Side chains at the interface of a minibinder and toluene 4-monooxygenase protein C

A tryptophan on a surface loop is the most distinctive residue of the site considered here. Its indole ring offers a broad, mostly nonpolar face, with arginines close by in the sequence. The target that carries it is toluene 4-monooxygenase protein C, a bacterial Rieske-type ferredoxin, and the binder is a helical minibinder of 88 residues. All structures, and all judgements of whether a mutation strengthens, weakens or maintains binding, come from computation and not from measurement.

Target sequence: MAEVEVDGHIIVLVRPEGDAPRAFQGICPHQNIALAEGKFDGRVLMCRAHQWIFDTNTGKGLNPRWCRLAEYAVKVEGDDILIAVDGVKPLFANF

Starting binder sequence: GPYDKPLFFDFHDFKVFMNQAYEGGLSAEETIEAFQEMLDQHPNDDSSLFRKMRKNKPAFKKLVRELEASTDEAERRRIYREILALVQ

The two are predicted to dock like this:
């Protein structure tokens, strides 16, 4: 699990067990906490602060079940990981 | 499992929930279902937030459906504020 920044987007990059790399919003939708500072077990990502839990196979919350992570498209080209940020809007409390 | 523990839910969390709905992360039907699930997980919560959520459930459902149907940003923001006012 790693944090990257692309064109001002803070992104958490994970490789779920048995899956290709996936990229999500790197800041918890609950509060301004970096998700990369949390725990990742190969499927489940837990934010360190308030223990909001996300399924990285779907980007959907496990607790609370209504929370969502915005996802970025990922392309692997050789040793490079390319992340497309166009049109993706991270989901936050402040609107 | 260890991930099904009830979480504290206050007005900040209600705003996060509504931002998910506003930004299109939840359909109106998903939003209404999630609202009911929060009530079901907190059946004995007598806080101002939960009392108003229970009282104003019909208005909430109507406004969330109006929010989904709206394409005008000014109208959508007005509806969002009306939803928040239901529980303030």

In the starting model, binder residues F9, V16, F17, Q20, L26, A34 and M38 gather around that tryptophan, target W66. The binder's N-terminal loop runs past target N63, while its first helix reaches from target H30 to the target's C-terminal stretch, K89 to F95. This design is the initial running best, and each variant is made from the running best and compared with it. Mutations always refer to the binder.

The first variant combines H12L and L26W, and predicted affinity falls. In the starting design, binder H12 forms a hydrogen bond to the backbone of target H30, and binder L26, in the loop after helix 1, rests against target W66. The variant cannot be placed reliably on the target, so its contacts are unknown. Leucine has no side-chain group to make that hydrogen bond, and tryptophan may be too bulky at position 26, but either mutation could be responsible. Neither is kept.

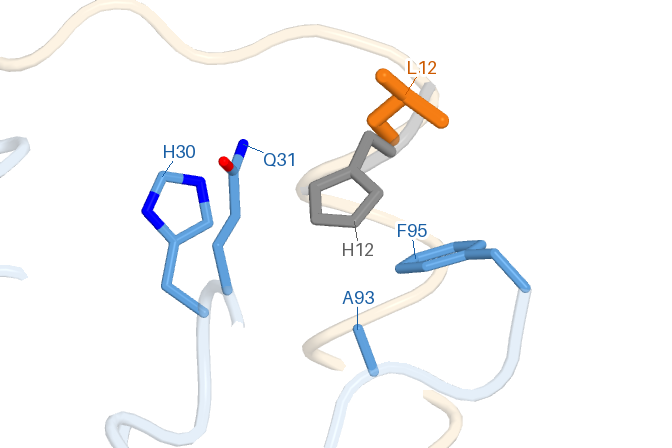
Binder mutation H12L near target H30, Q31, A93 and F95, with the old side chain in gray, the new one in orange and target residues in blue. These views use one predicted model apiece and draw its polar contacts as dashes; the description keeps to bonds found in a majority of the models.

With K5I and G25A, the modelled interface improves greatly. Binder position 5, in the N-terminal loop, bonds to target N63 through its backbone, and does so with either side chain. Binder G25, in the loop after helix 1, only grazes target R68, whereas alanine settles against both R68 and L91. Binder L7 also gains a contact with target P64. The added methyl group plausibly fills a small gap and stiffens the loop, although the credit cannot be divided between the mutations. Both enter the running best.

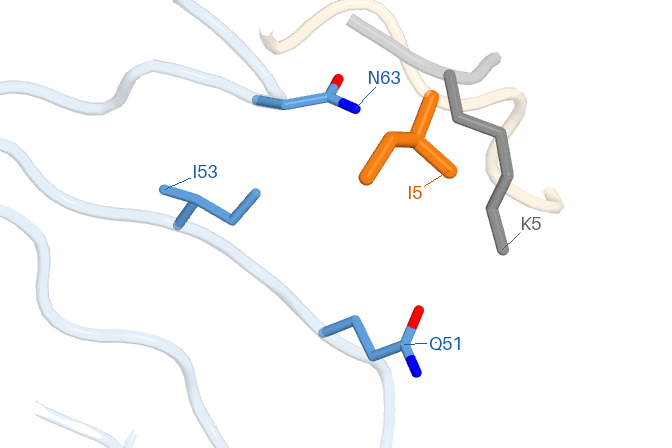
Binder mutation K5I beside target Q51, I53 and N63.

L26P gives a much poorer predicted binder. In the running best, this loop leucine lies against target W66 and R68, while proline leaves W66 and scarcely reaches R68. Farther away, binder I5 loses its hydrogen bond to target N63, and binder L7 comes away from target N63 and P64. Proline has less reach than leucine and restricts the backbone, so it may both remove local packing and shift how the whole binder sits. Leucine stays.

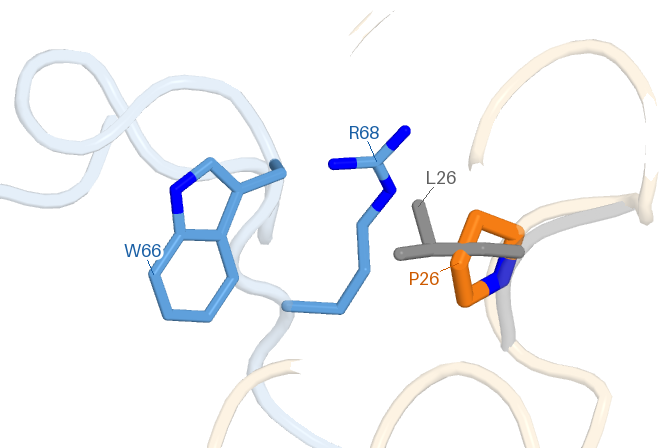
Binder mutation L26P with target W66 and R68.

L67M leaves predicted affinity about the same. This position is in binder helix 3, and neither leucine nor methionine makes a lasting contact with the target. An exchange of similarly sized nonpolar residues outside the interface would be expected to matter little. The running best is unchanged.

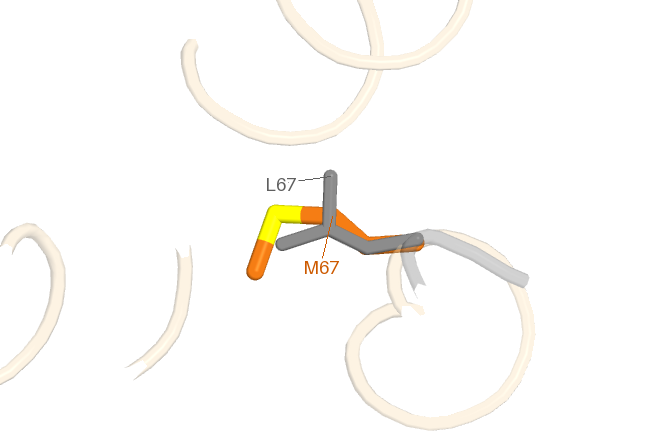
Binder mutation L67M, with no target residue near enough to be drawn.

N19D together with A25L is predicted to impair binding severely. Binder N19, in helix 1, lies against target F92 and forms a hydrogen bond to its backbone. Aspartate does neither and merely brushes target L91, perhaps because a carboxylate cannot donate a hydrogen bond as an amide can. Leucine at position 25 still meets target R68 and L91, but binder Q20 loses its packing against target R68, and binder E23 its packing against target K89. The larger residue may be pushing its neighbours away. These effects are not separated, and both mutations are dropped.

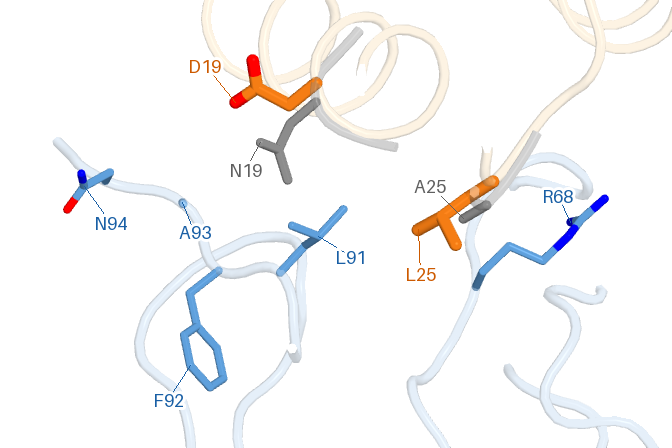
Binder mutations A25L and N19D among target R68, L91, F92, A93 and N94.

Predicted affinity falls with F17H. Both phenylalanine and histidine at this helix 1 position touch target W66, but in the variant binder F9 no longer does. Histidine is smaller and more polar, and probably supports the nonpolar cluster around the indole less well. A contact can thus survive a mutation while its surroundings suffer. F17 is retained.

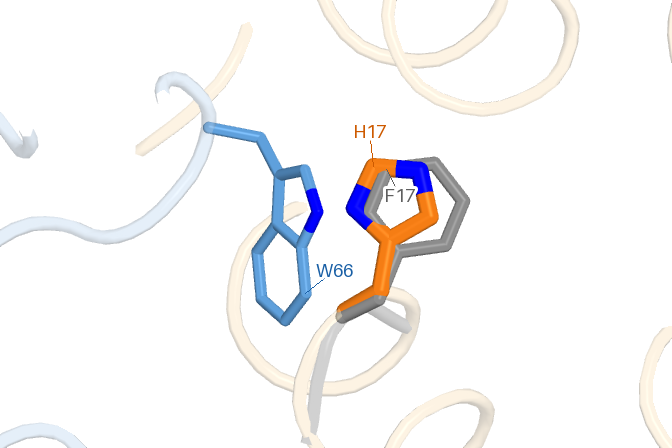
Binder mutation F17H next to target W66.

Under E23I, the modelled interface deteriorates. Binder E23, near the end of helix 1, lies along target K89 and L91 and forms a salt bridge with K89. Isoleucine keeps L91 and adds target F95, but gives up K89. Binder N19 gains a hydrogen bond to the backbone of target A93, while binder Q20 loses its contacts with target C67 and R68, including a hydrogen bond to the R68 backbone. The new contacts apparently do not repay the loss of the charge pair and the disturbance of Q20, and glutamate stays.

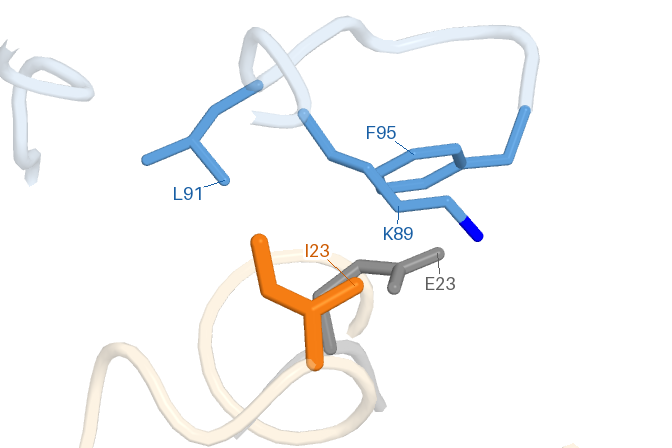
Binder mutation E23I with target K89, L91 and F95.

The variant carrying D4P and K15M is a poorer predicted binder. In the N-terminal loop, binder D4 hardly touches target N63, whereas proline makes a backbone hydrogen bond to it, and binder P6 moves against target N63 and P64. In exchange, binder Y3 and I5 lose their backbone bonds to N63, and binder L7 loses its contact with it. This looks like a loop slipping into a less favorable register. In helix 1, K15 has a glancing contact with target F95, and methionine has no stable partner. Either change may contribute, and neither is carried forward.

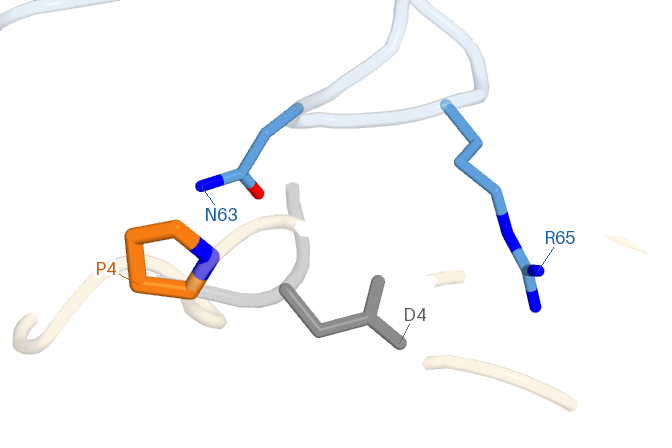
Binder mutation D4P near target N63 and R65.

Y3V and H12K come next, and predicted affinity falls sharply. In the running best, the ring of binder Y3 spreads over target V44, I53 and L62. Valine preserves the backbone hydrogen bond to target N63 but covers only L62 of that nonpolar patch. Binder H12, in helix 1, bonds to the backbone of target H30 and here also leans on target Q31 and F95, while lysine keeps only a faint contact with Q31. Both positions lose interactions, so the cost may be shared. The pair is discarded.

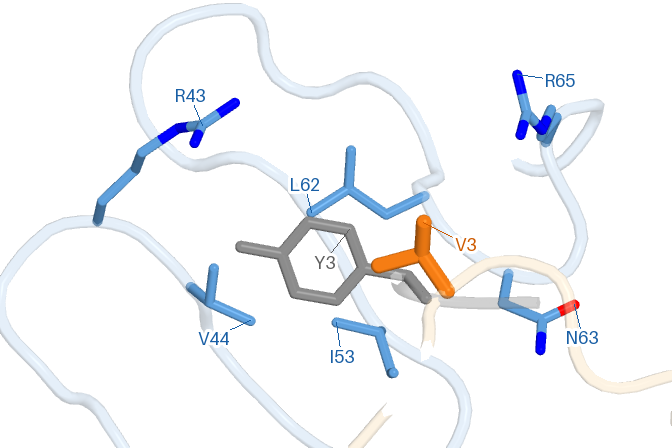
Binder mutation Y3V with target residues including V44, I53, L62 and N63.

D13T is predicted to improve binding. Aspartate at this helix 1 position forms a hydrogen bond with target H30. Threonine gives up that bond and nestles against target W52 and W66 instead. A likely explanation is that a small, neutral side chain with a methyl group suits these aromatic neighbours better than a charge, which is costly to shield from water. Losing a hydrogen bond can therefore be a good trade. T13 joins I5 and A25 in the running best.

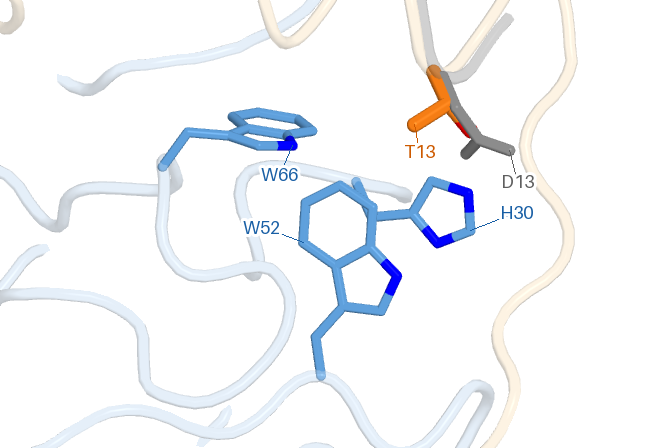
Binder mutation D13T among target H30, W52 and W66.

With E23K, predicted affinity falls. Lysine still touches target L91 and finds a hydrogen bond to the backbone of target P90, but the salt bridge to target K89 is gone, and a positive charge now sits near another. Binder F9 also loses contact with target W66, for no evident local reason. Isoleucine and lysine both forfeit the salt bridge and both fare worse, which suggests that the negative charge matters here. E23 remains.

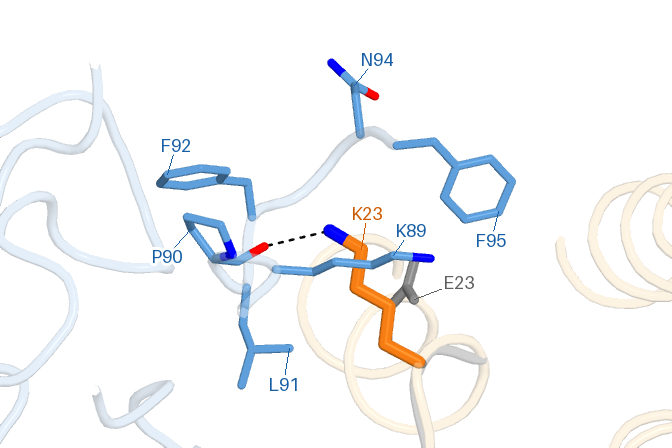
Binder mutation E23K beside target residues including K89, P90, L91 and F95.

Pairing K15L with F17L makes the modelled interface deteriorate badly. Beforehand, these helix 1 residues play different parts: K15 only skims target A93, while F17 sits against target W66. No dependable arrangement of the complex emerges for the variant, so new contacts cannot explain the result. In light of F17H, loss of the phenyl ring is a reasonable suspect, but K15L cannot be cleared. Both are left behind.

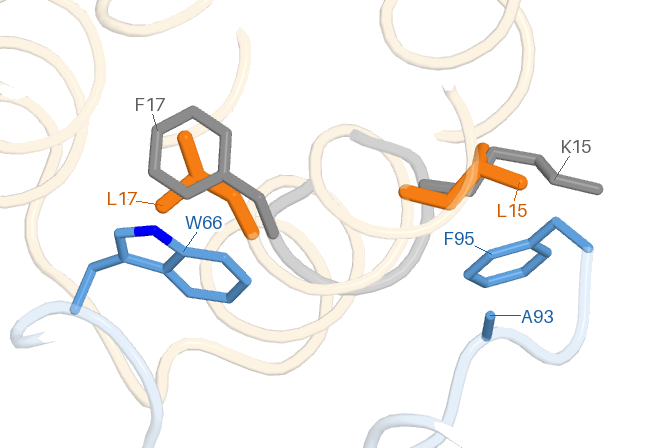
Binder mutations F17L and K15L, laid onto the earlier design's pose, with target W66, A93 and F95.

A25K yields a far poorer predicted binder. Like alanine, lysine in this loop touches target R68 and L91. However, binder Q20 and L26 both lose their packing against R68, and binder F9 parts from target W66. Repulsion from the arginine may contribute, but the neutral leucine tried here with N19D also came with looser Q20 packing, so excess size is the explanation that fits both. Alanine is kept.

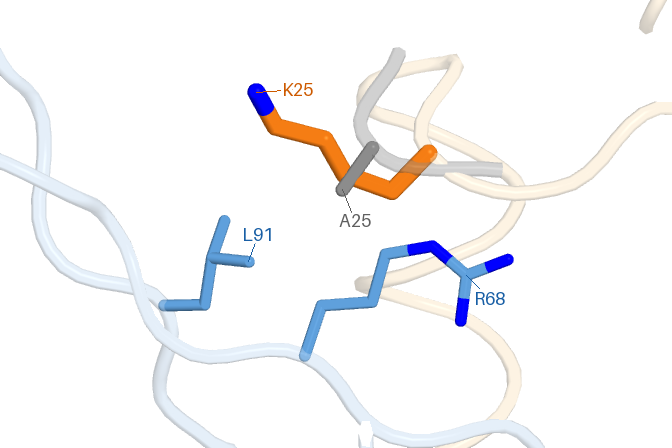
Binder mutation A25K with target R68 and L91.

When F17S and L26F are made together, predicted affinity falls steeply. In the running best, binder F17 and L26 both contact target W66, and L26 also meets target R68. The variant's placement is too uncertain for its contacts to be read. Serine presumably leaves a hollow beside the indole, and phenylalanine may fit poorly where leucine was, though their separate effects are unknown. The running best stands.

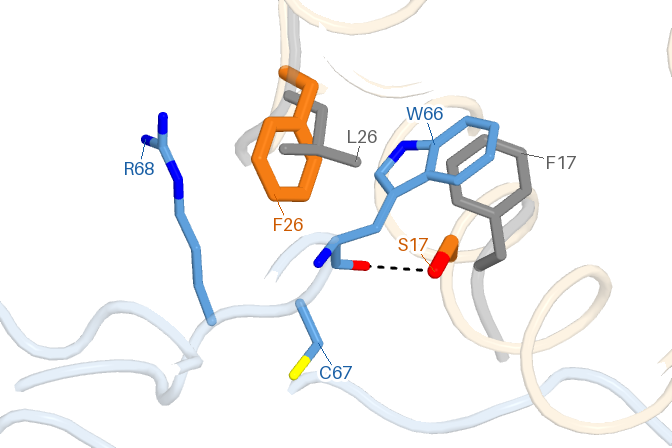
Binder mutations L26F and F17S around target W66, C67 and R68.

M38I with Y80M makes a better predicted binder. Position 38, in helix 2, touches target W66 before and after, and position 80, in helix 4, likewise stays against target F95. The visible gain is among the neighbours, as binder K15 and L84 now also close in on F95. A flexible methionine may let that ring settle more snugly, and isoleucine may present a firmer surface to W66, but neither mutation is tested alone. Both pass into the running best.

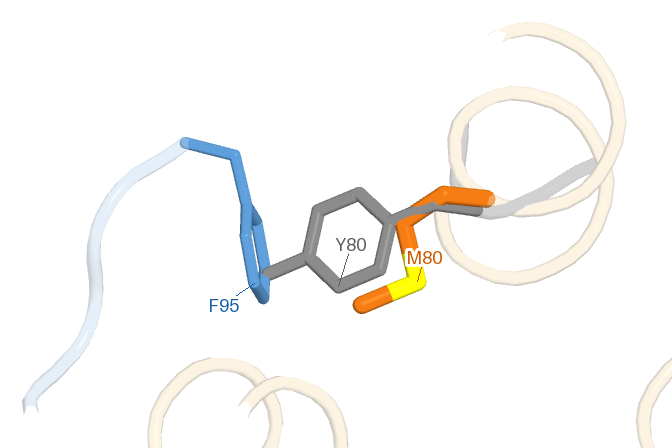
Binder mutation Y80M beside target F95.

K55E has essentially no effect on predicted binding. The position lies in binder helix 3, and neither lysine nor glutamate engages the target consistently. Reversing a charge appears harmless here, in contrast to position 23, where the charge has a partner across the interface. The mutation is not adopted.

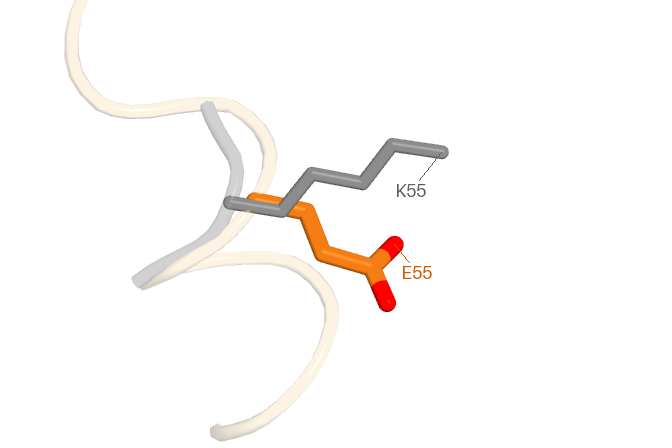
Binder mutation K55E, with no target residue within drawing range.

The best design overall carries K5I, D13T, G25A, M38I and Y80M. It is a far better predicted binder than the starting design, and its interface is modelled with confidence.

Final binder sequence: GPYDIPLFFDFHTFKVFMNQAYEGALSAEETIEAFQEILDQHPNDDSSLFRKMRKNKPAFKKLVRELEASTDEAERRRIMREILALVQ

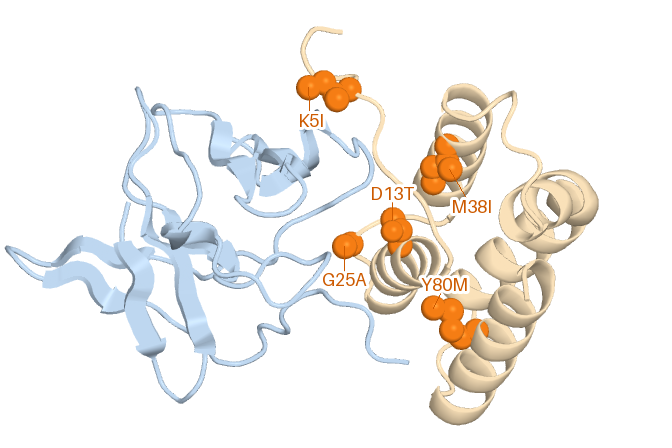
The whole final complex, with the target in pale blue, the binder in pale orange and the side chains that differ from the start as orange spheres.

The predictions favor, first, a close and largely nonpolar enclosure for target W66, built from binder F9, T13, V16, F17, Q20, L26, A34 and I38. Among the residues tried, they prefer phenylalanine at 17, leucine at 26 and threonine over aspartate at 13. They also favor a second cluster around target F95, made of binder K15, N19, M80 and L84, with the caution that M80 and I38 are supported only as a pair. Against target R68 and L91, position 25 appears to need a small side chain such as alanine.

Around this packing, the favored designs keep specific polar partners. Glutamates at binder positions 23 and 30 pair with target K89 and R68, and binder H12, N19 and Q20 form hydrogen bonds to the target backbone at H30, F92 and R68, respectively. The binder's N-terminal loop holds target N63 through the backbone of positions 3 and 5, with Y3 covering target I53 and L62. The predictions argue against long side chains at 25, proline at 26, a smaller or more polar residue at 17 and loss of the negative charge at 23. Less certainly, because the evidence comes from paired mutations, they also disfavor aromatic residues at 26, proline at 4 and the replacements tried for Y3, H12, K15 and N19.